Client: The target is the Restriction endonuclease type IV Mrr domain-containing protein from Limosilactobacillus reuteri, and the binder is a small designed protein.
Target sequence: MERHVKSFTYAKYRQEPLASFVMKSEVGNTHDVYDKDEFNEFLKSTKLSEILEIVGKYKKEEFYPFVGKLFRIIGFESDVSRNGQNAQRADIVLNYQGKRTIPVEVKSKTEVSKINIKSIEQAFENKIILMSRQYGHFKKDDASFVVGFAYPSSASKANQLVSAYYKVYGVKIVLISISTLVKMAKETLVNNRQWDINDFIKNMGEVRLNG
Starting binder sequence: MKLKLIIDLDVDEDVDVDVKALLYVDDDDDDDDDIQIAKVDKNIENDGKDFKIPLEFKYLRAGKNYKIRIAIEFESKDGNYKVEFVKLDIYVKE

Folding the sequences together gives this model.
Amino acid sequence: MERHVKSFTYAKYRQEPLASFVMKSEVGNTHDVYDKDEFNEFLKSTKLSEILEIVGKYKKEEFYPFVGKLFRIIGFESDVSRNGQNAQRADIVLNYQGKRTIPVEVKSKTEVSKINIKSIEQAFENKIILMSRQYGHFKKDDASFVVGFAYPSSASKANQLVSAYYKVYGVKIVLISISTLVKMAKETLVNNRQWDINDFIKNMGEVRLNG
Amino acid sequence: MKLKLIIDLDVDEDVDVDVKALLYVDDDDDDDDDIQIAKVDKNIENDGKDFKIPLEFKYLRAGKNYKIRIAIEFESKDGNYKVEFVKLDIYVKE
Repeated sequence: MERHVKSFTYAKYRQEPLASFVMKSEVGNTHDVYDKDEFNEFLKSTKLSEILEIVGKYKKEEFYPFVGKLFRIIGFESDVSRNGQNAQRADIVLNYQGKRTIPVEVKSKTEVSKINIKSIEQAFENKIILMSRQYGHFKKDDASFVVGFAYPSSASKANQLVSAYYKVYGVKIVLISISTLVKMAKETLVNNRQWDINDFIKNMGEVRLNG
Repeated sequence: MKLKLIIDLDVDEDVDVDVKALLYVDDDDDDDDDIQIAKVDKNIENDGKDFKIPLEFKYLRAGKNYKIRIAIEFESKDGNYKVEFVKLDIYVKE
């Protein structure tokens, strides 16, 4: 069976940068008007199981900013997409040390109970869209994150697909459970733990602490 | 069954083209045989003609839905750069 993929035209031009991200990412100043001390104290004083129960009831409008705050505690600049902003396609865009830009696909528990194949596909597409807007190309060890409530089941082809995306495109799709992310933020707040980008991207797939 | 994709390109200058494609079954069944990869790299000299890049996938099974994801990367000698992304969903008839 033979099929033609539609014609593609390459014309000499520059792709537009991701203007809303590049120019207007004032992480912590526009999306996160909140009592920082109160938020940090909540994380420090509340046990993990209780936090997960509370945030598991969040709709995306509450959950996405919560995730953004966790990343900021961990050490990223974090820009959470607002309703009605079409210039930024990923749910969250992270910047690490001003040099590495990482899109994040976020799934609240009310959207889906486990990170699934569709979330992994969306994470890859988020990275492609970001690269297209920043005149990028696939770089070795480029990353795209998925945050969700639970890791995929062992019966899922999720790990195989993550491996295939890396083998084919050089993009590490990193899966982060909300429990893992909360634990990392708690470690920063309680023990002043410093996190490095390699704690997320040393491997692809599921982030595991103590490994 | 084999699936041959023909990517039709029209370029206005000499470019290096990197085509990378991934094919997999549209479900959550765990079967390594359902994931296939195709890669083609070419230097295309602009001669005013359309250029065609064939991709081939094998062992597609009747009655299955497949997802195909294709990234087409263009780079000119001047360093101009473009990425095109193609999503195809196909059903193989029984």
Where on the target does this binder sit?

Consultant: Along two neighboring surfaces. The binder's first strand runs beside the target's N-terminal strand, M1 to V5, and the two pair through their backbones. The binder's other strands lie over target helices, touching E121, F124, E125 and I128 on one and A164, Y165, V168 and Y169 on another. Binder loops reach I117 and the stretch from S153 to K157. Everything here is computed, not measured: each structure is a model, and each effect rests on how a structure prediction model rates the interface.

Client: Start with K2D/K20L/L88V. K2 pairs with the target's M1 through its backbone, K20 on strand 2 lies against V168 and Y169, and L88 on strand 6 touches V5. Does this variant damage the interface?

Consultant: No, it is predicted to benefit binding, and it becomes the working design. L20 keeps the contacts with V168 and Y169, and its backbone still hydrogen-bonds to Y169. D2 and V88 have no steady contact with the target. A plausible reason is that leucine suits the nonpolar side of V168 better than a charged lysine does, though the three substitutions are not separated.

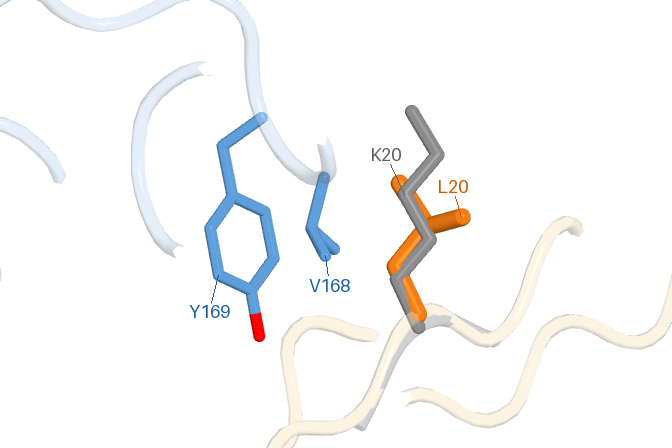
Close-up of K20L, with the old binder laid onto the new pose: old side chain gray, new one orange, target residues V168 and Y169 blue. Dashes in these pictures mark polar contacts in a single prediction; the text goes by what most predictions agree on, which may be fewer bonds.

Client: Next is L20F/I37Y. L20 sits on V168 and Y169, and I37 on strand 3 rests against K167 and V168. Does the variant lose or gain affinity relative to the working design?

Consultant: It is predicted to lose affinity, so the working design stays as it was. F20 keeps L20's contacts, and Y37 adds a hydrogen bond to K167. Nearby, though, L22 lets go of V168, and D28 loses its contacts with N116 and I117. The larger aromatic side chains may fit less well here, but the pair doesn't show which one is at fault.

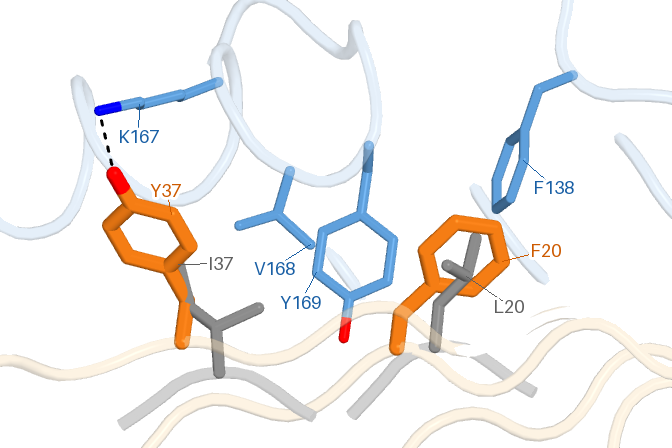
Close-up of L20F and I37Y, with target residues F138, K167, V168 and Y169.

Client: Is I35S/K82S worth synthesizing if my goal is tighter binding? I35, in a loop, packs against Q160, L161 and A164, while K82 on strand 6 lies on Y13.

Consultant: No, it is predicted to bind far worse, and it is not carried forward. The model finds no reliable placement for this variant, so there are no new contacts to read. Serine is small and polar, so it probably can't replace I35's nonpolar contact with L161 and A164. How much K82S contributes is unknown.

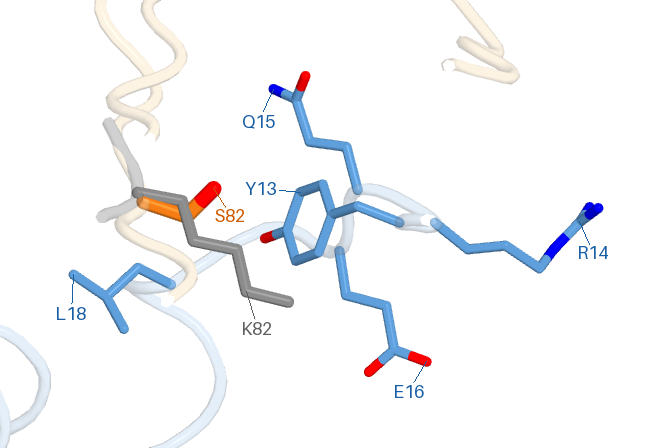
Close-up of K82S, with the variant laid onto the earlier design's pose and target residues Y13, R14, Q15, E16 and L18.

Client: What about L5F/I6L, on the first strand? Neither residue has a steady contact in the working design. Does the change damage the interface?

Consultant: Yes, predicted binding suffers, and the working design stands. Yet the modelled contacts increase: F5 lies on R3 and V5, and L6 touches E2 while its backbone pairs with R3 and V5. The contacts don't explain the loss, which is a reminder that more contacts need not mean a better predicted interface.

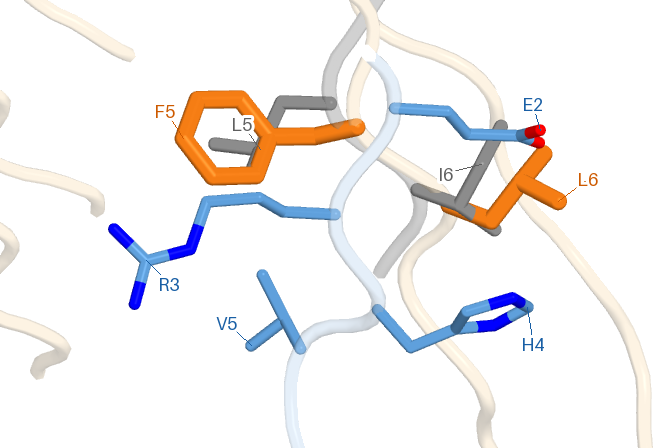
Close-up of I6L and L5F, with the old binder laid onto the new pose and target residues E2, R3, H4 and V5.

Client: D8E changes one acid for a longer one, at the end of the first strand. D8 has no steady contact. Does the variant gain or lose affinity?

Consultant: Neither, by prediction; it comes out about level, and the working design is kept. E8 does form a hydrogen bond to H4 and a salt bridge with K6, and its backbone pairs with S7. The longer acid probably reaches these partners more easily, but the added polar contacts bring no predicted benefit.

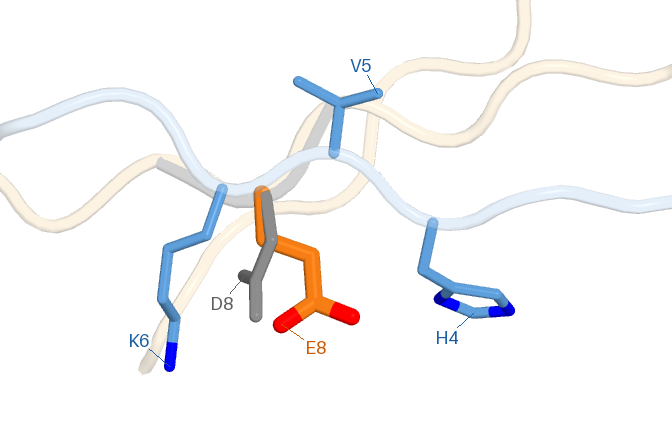
Close-up of D8E, with the old binder laid onto the new pose and target residues H4, V5 and K6.

Client: Is K4P/F85N worth synthesizing for tighter binding? K4, on strand 1, has no steady contact, and F85, on strand 6, packs against F124, E125 and I128.

Consultant: No, it is predicted to bind far worse, and it is dropped. No dependable pose emerges for it. Asparagine is a polar stand-in for a large aromatic ring, so it would likely serve F124 and I128 poorly. Proline also lacks the backbone hydrogen that strand pairing can use, so either substitution could be responsible.

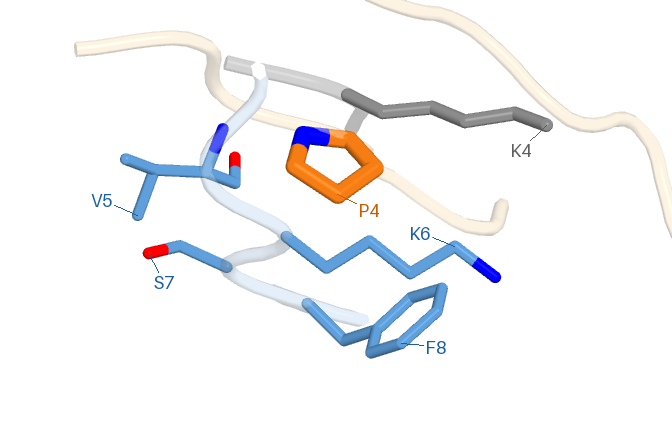
Close-up of K4P, with the variant laid onto the earlier design's pose and target residues V5, K6, S7 and F8.

Client: Does M1Q/A21S damage the interface? The binder's own M1 has no steady contact, and A21 on strand 2 only grazes Y169.

Consultant: Yes, binding is predicted to suffer, so the working design remains. Q1 still has no steady contact, and S21 makes only light contact with V168 and Y169. Farther off, Y81 loses G136 and V83 loses F138, while the backbone of D89 gains a hydrogen bond to R3. Those distant losses may matter, but nothing at the two changed positions explains the result.

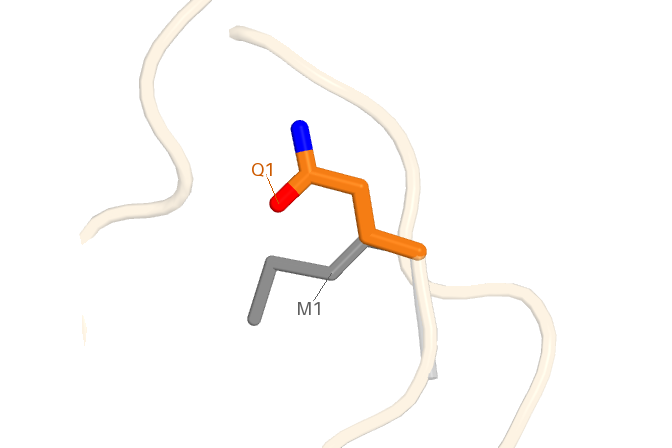
Close-up of M1Q, with the old binder laid onto the new pose and no target residue close enough to be drawn.

Client: Then F74Q, on strand 5. F74 has no steady contact with the target in the working design. Does the variant lose or gain affinity?

Consultant: It is predicted to lose affinity and is set aside. Q74 makes no steady contact either. Elsewhere, R69 loses its salt bridge with E121, and D28 loses its contacts with N116 and I117. This is a single substitution, so the loss does belong to it, but the contacts at position 74 don't say why.

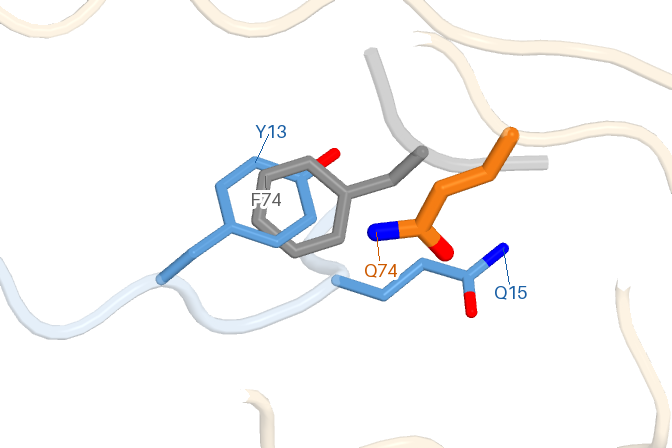
Close-up of F74Q, with target residues Y13 and Q15.

Client: Is K39R worth synthesizing if I want tighter binding? K39 is on strand 3 and has no steady contact, though it starts out near K167 and V168.

Consultant: No, it is predicted to bind far worse, and the working design is unchanged. The variant has no trustworthy pose. Arginine keeps the positive charge and adds bulk close to the target's own K167, which may be unwelcome. That is a thin explanation for so large a predicted loss.

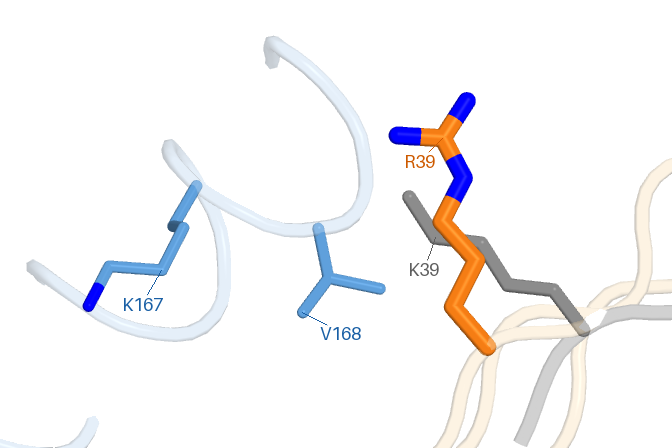
Close-up of K39R, with target residues K167 and V168.

Client: Now the loop after strand 2, with D27H/D30R. D27 grazes I117 and K157, and D30 grazes K157. Does this variant damage the interface?

Consultant: No, it is predicted to benefit binding, and it becomes the new working design. R30's side chain hydrogen-bonds to the backbone of S154 and lies on K157, while its backbone pairs with A155. H27's backbone hydrogen-bonds to K157. Arginine's longer side chain probably reaches what the short aspartate could not, though the share owed to D27H is unknown.

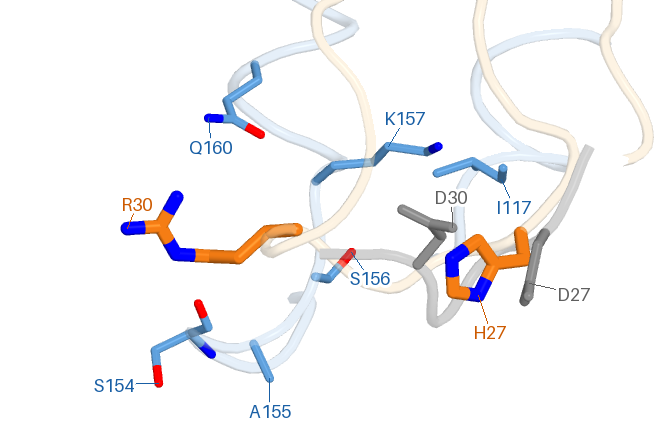
Close-up of D30R and D27H, with the old binder laid onto the new pose and target residues I117, S154, A155, S156, K157 and Q160.

Client: With that as the base, does L20V/D29Q lose or gain affinity? L20 packs on Y169, and D29 lightly touches A155 and K157.

Consultant: It is predicted to lose a great deal of affinity, and it goes no further. The model offers no reliable pose. Valine is nonpolar like leucine but shorter, so it may fill the space beside Y169 less well. D29Q also removes a negative charge near K157, and the two effects can't be told apart.

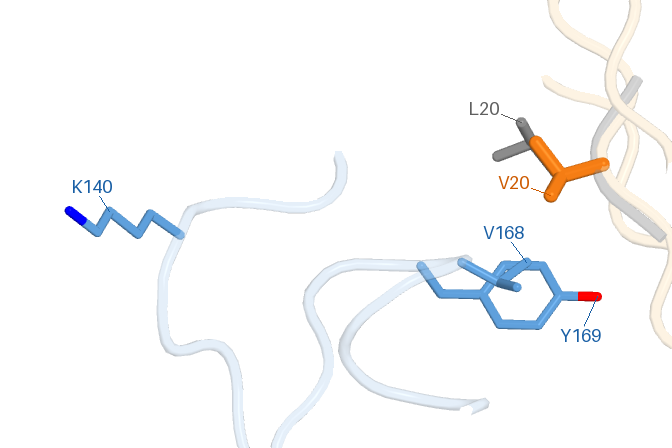
Close-up of L20V, with target residues K140, V168 and Y169.

Client: Is L5I/D28T worth synthesizing for tighter binding? L5 packs on R3 and V5. D28's side chain hydrogen-bonds to S156 and to the backbone of I117, and its backbone pairs with K157.

Consultant: No, it is predicted to bind far worse, so the working design holds its place. Again no pose can be relied on. Threonine has no charge and a differently shaped side chain, so it may not keep both of D28's side-chain hydrogen bonds. L5I may contribute too.

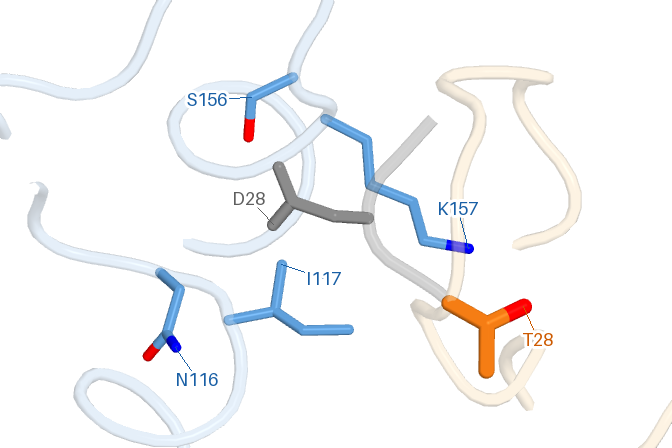
Close-up of D28T, with the variant laid onto the earlier design's pose and target residues N116, I117, S156 and K157.

Client: Back to strand 3 with K39I. K39 still has no steady contact. Does this substitution damage the interface?

Consultant: No, it is predicted to benefit binding, and it is carried forward as the working design. I39 now packs on V168. The binder also shifts on the target, and L20 takes up contacts with A164 and Y165 that L22 gives up. The likely reason is that a nonpolar side chain suits V168 where a charged one did not. As the only change, K39I earns the credit.

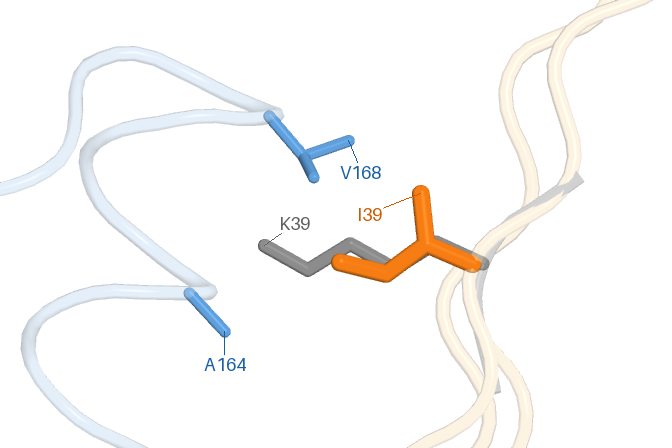
Close-up of K39I, with the old binder laid onto the new pose and target residues A164 and V168.

Client: I7L/A71P next. I7 barely meets V5 and S7. A71, on strand 5, packs on F124 and Y169, and its backbone hydrogen-bonds to Y169. Does the variant gain or lose affinity?

Consultant: It is predicted to gain affinity, and it takes over as the working design. L7 now packs properly on V5, and P71 keeps everything A71 had. The pose shifts again: D33 gains S156, while F85 loses F124 and L22 loses I117. The firmer nonpolar contact at V5 may help, but the two substitutions come together, so neither can claim the gain.

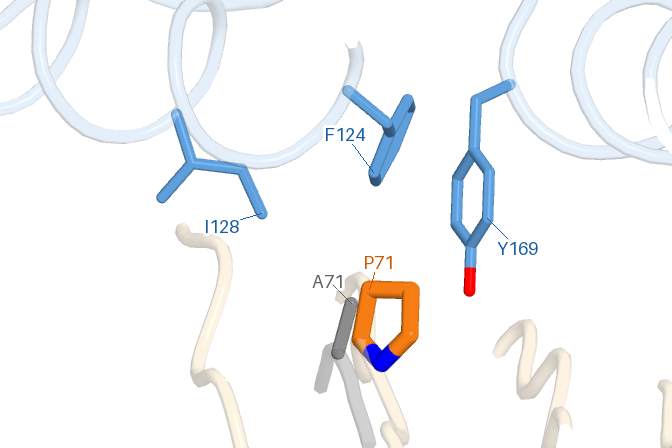
Close-up of A71P, with target residues F124, I128 and Y169.

Client: Is L20K/K67T worth synthesizing? L20 packs on A164, Y165, V168 and Y169, and K67 on strand 5 sits near K118, which has the same charge.

Consultant: No, it is predicted to bind far worse, and the working design stays. K20 keeps V168, Y169 and the backbone hydrogen bond to Y169, but loses A164 and Y165. T67 has no steady contact. A charged side chain is probably a poor match for this largely nonpolar patch, and removing the like charge at 67 does not rescue the variant.

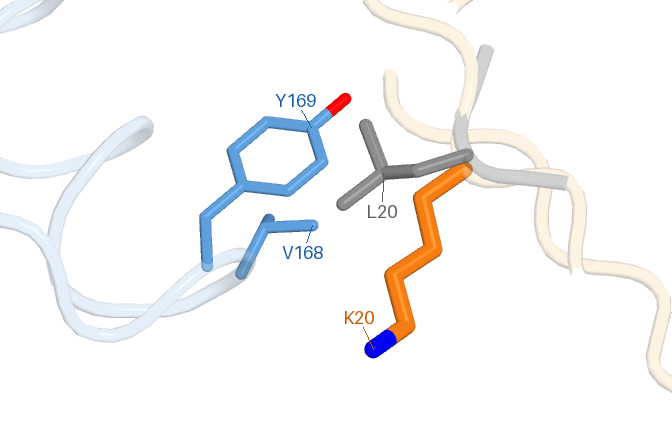
Close-up of L20K, with the old binder laid onto the new pose and target residues V168 and Y169.

Client: And V11H/Y24W/I35L? V11 grazes Y10, Y24 packs on I117 and K118, and I35 packs on I117 and K157. Does it damage the interface?

Consultant: Yes, binding is predicted to suffer badly, and the variant is rejected. It has no dependable pose. Tryptophan is bulkier than tyrosine and may crowd I117 and K118, but with three substitutions at once the cause stays open.

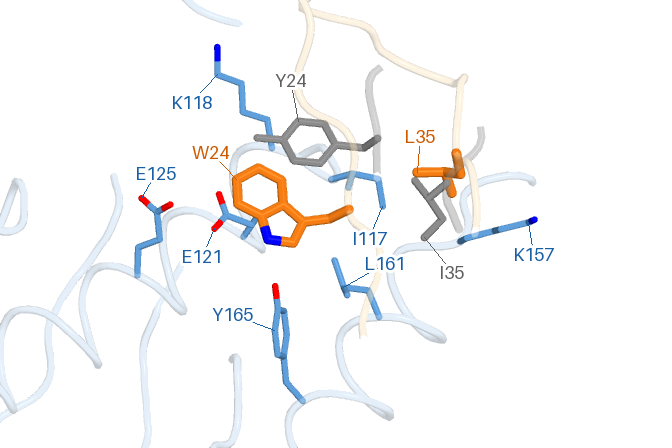
Close-up of Y24W and I35L, with the variant laid onto the earlier design's pose and target residues I117, K118, E121, E125, K157, L161 and Y165.

Client: Which design ends up best?

Consultant: The I7L/A71P variant, which also carries K2D/K20L/L88V, D27H/D30R and K39I. It is predicted to bind far better than the starting design, with a confidently modelled interface.
Final binder sequence: MDLKLILDLDVDEDVDVDVLALLYVDHDDRDDDDIQIAIVDKNIENDGKDFKIPLEFKYLRAGKNYKIRIPIEFESKDGNYKVEFVKVDIYVKE

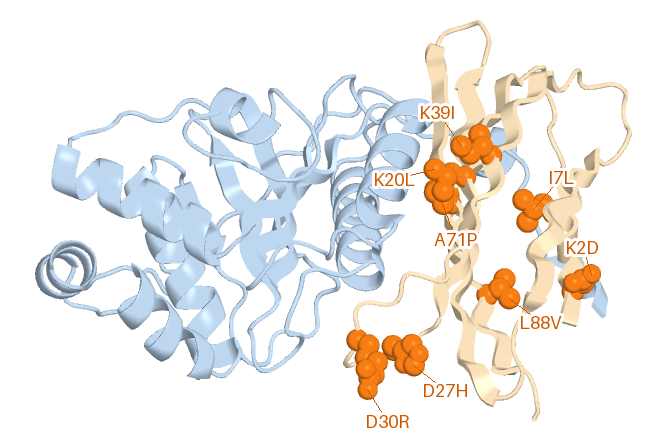
The whole final complex, with the target pale blue, the binder pale orange, and the side chains that differ from the start shown as orange spheres.

Client: So what does this target want from a binder?

Consultant: The predictions favor a strand that pairs, backbone to backbone, with the target's M1 to V5. Nonpolar residues suit its inner positions, with L7 on V5. Proline at position 4 is a risk there, though it was tried only alongside F85N.

Over the helix from K157 to Y169, they favor nonpolar side chains: L20, I37 and I39 in the final design. Position 39 gives the clearest lesson, since isoleucine helps and arginine hurts, each on its own. At position 20, leucine fares better than lysine, phenylalanine or valine, though always with other changes alongside.

On the neighboring helix, F85 and V83 cover I128, and K87 forms a salt bridge with E125. Keep F74 too, since glutamine alone is predicted to weaken binding there.

In the loops, I35 packs on I117 and K157, and both variants that change it do far worse, again in company. Acids can pay off near lysines, as with D26 and K118. D30R came with a gain, but R30's contacts don't persist in the final model, so treat it as a lead. Above all, avoid placing charge against V168, and don't count on extra polar contacts alone: D8E gains several, with no predicted improvement.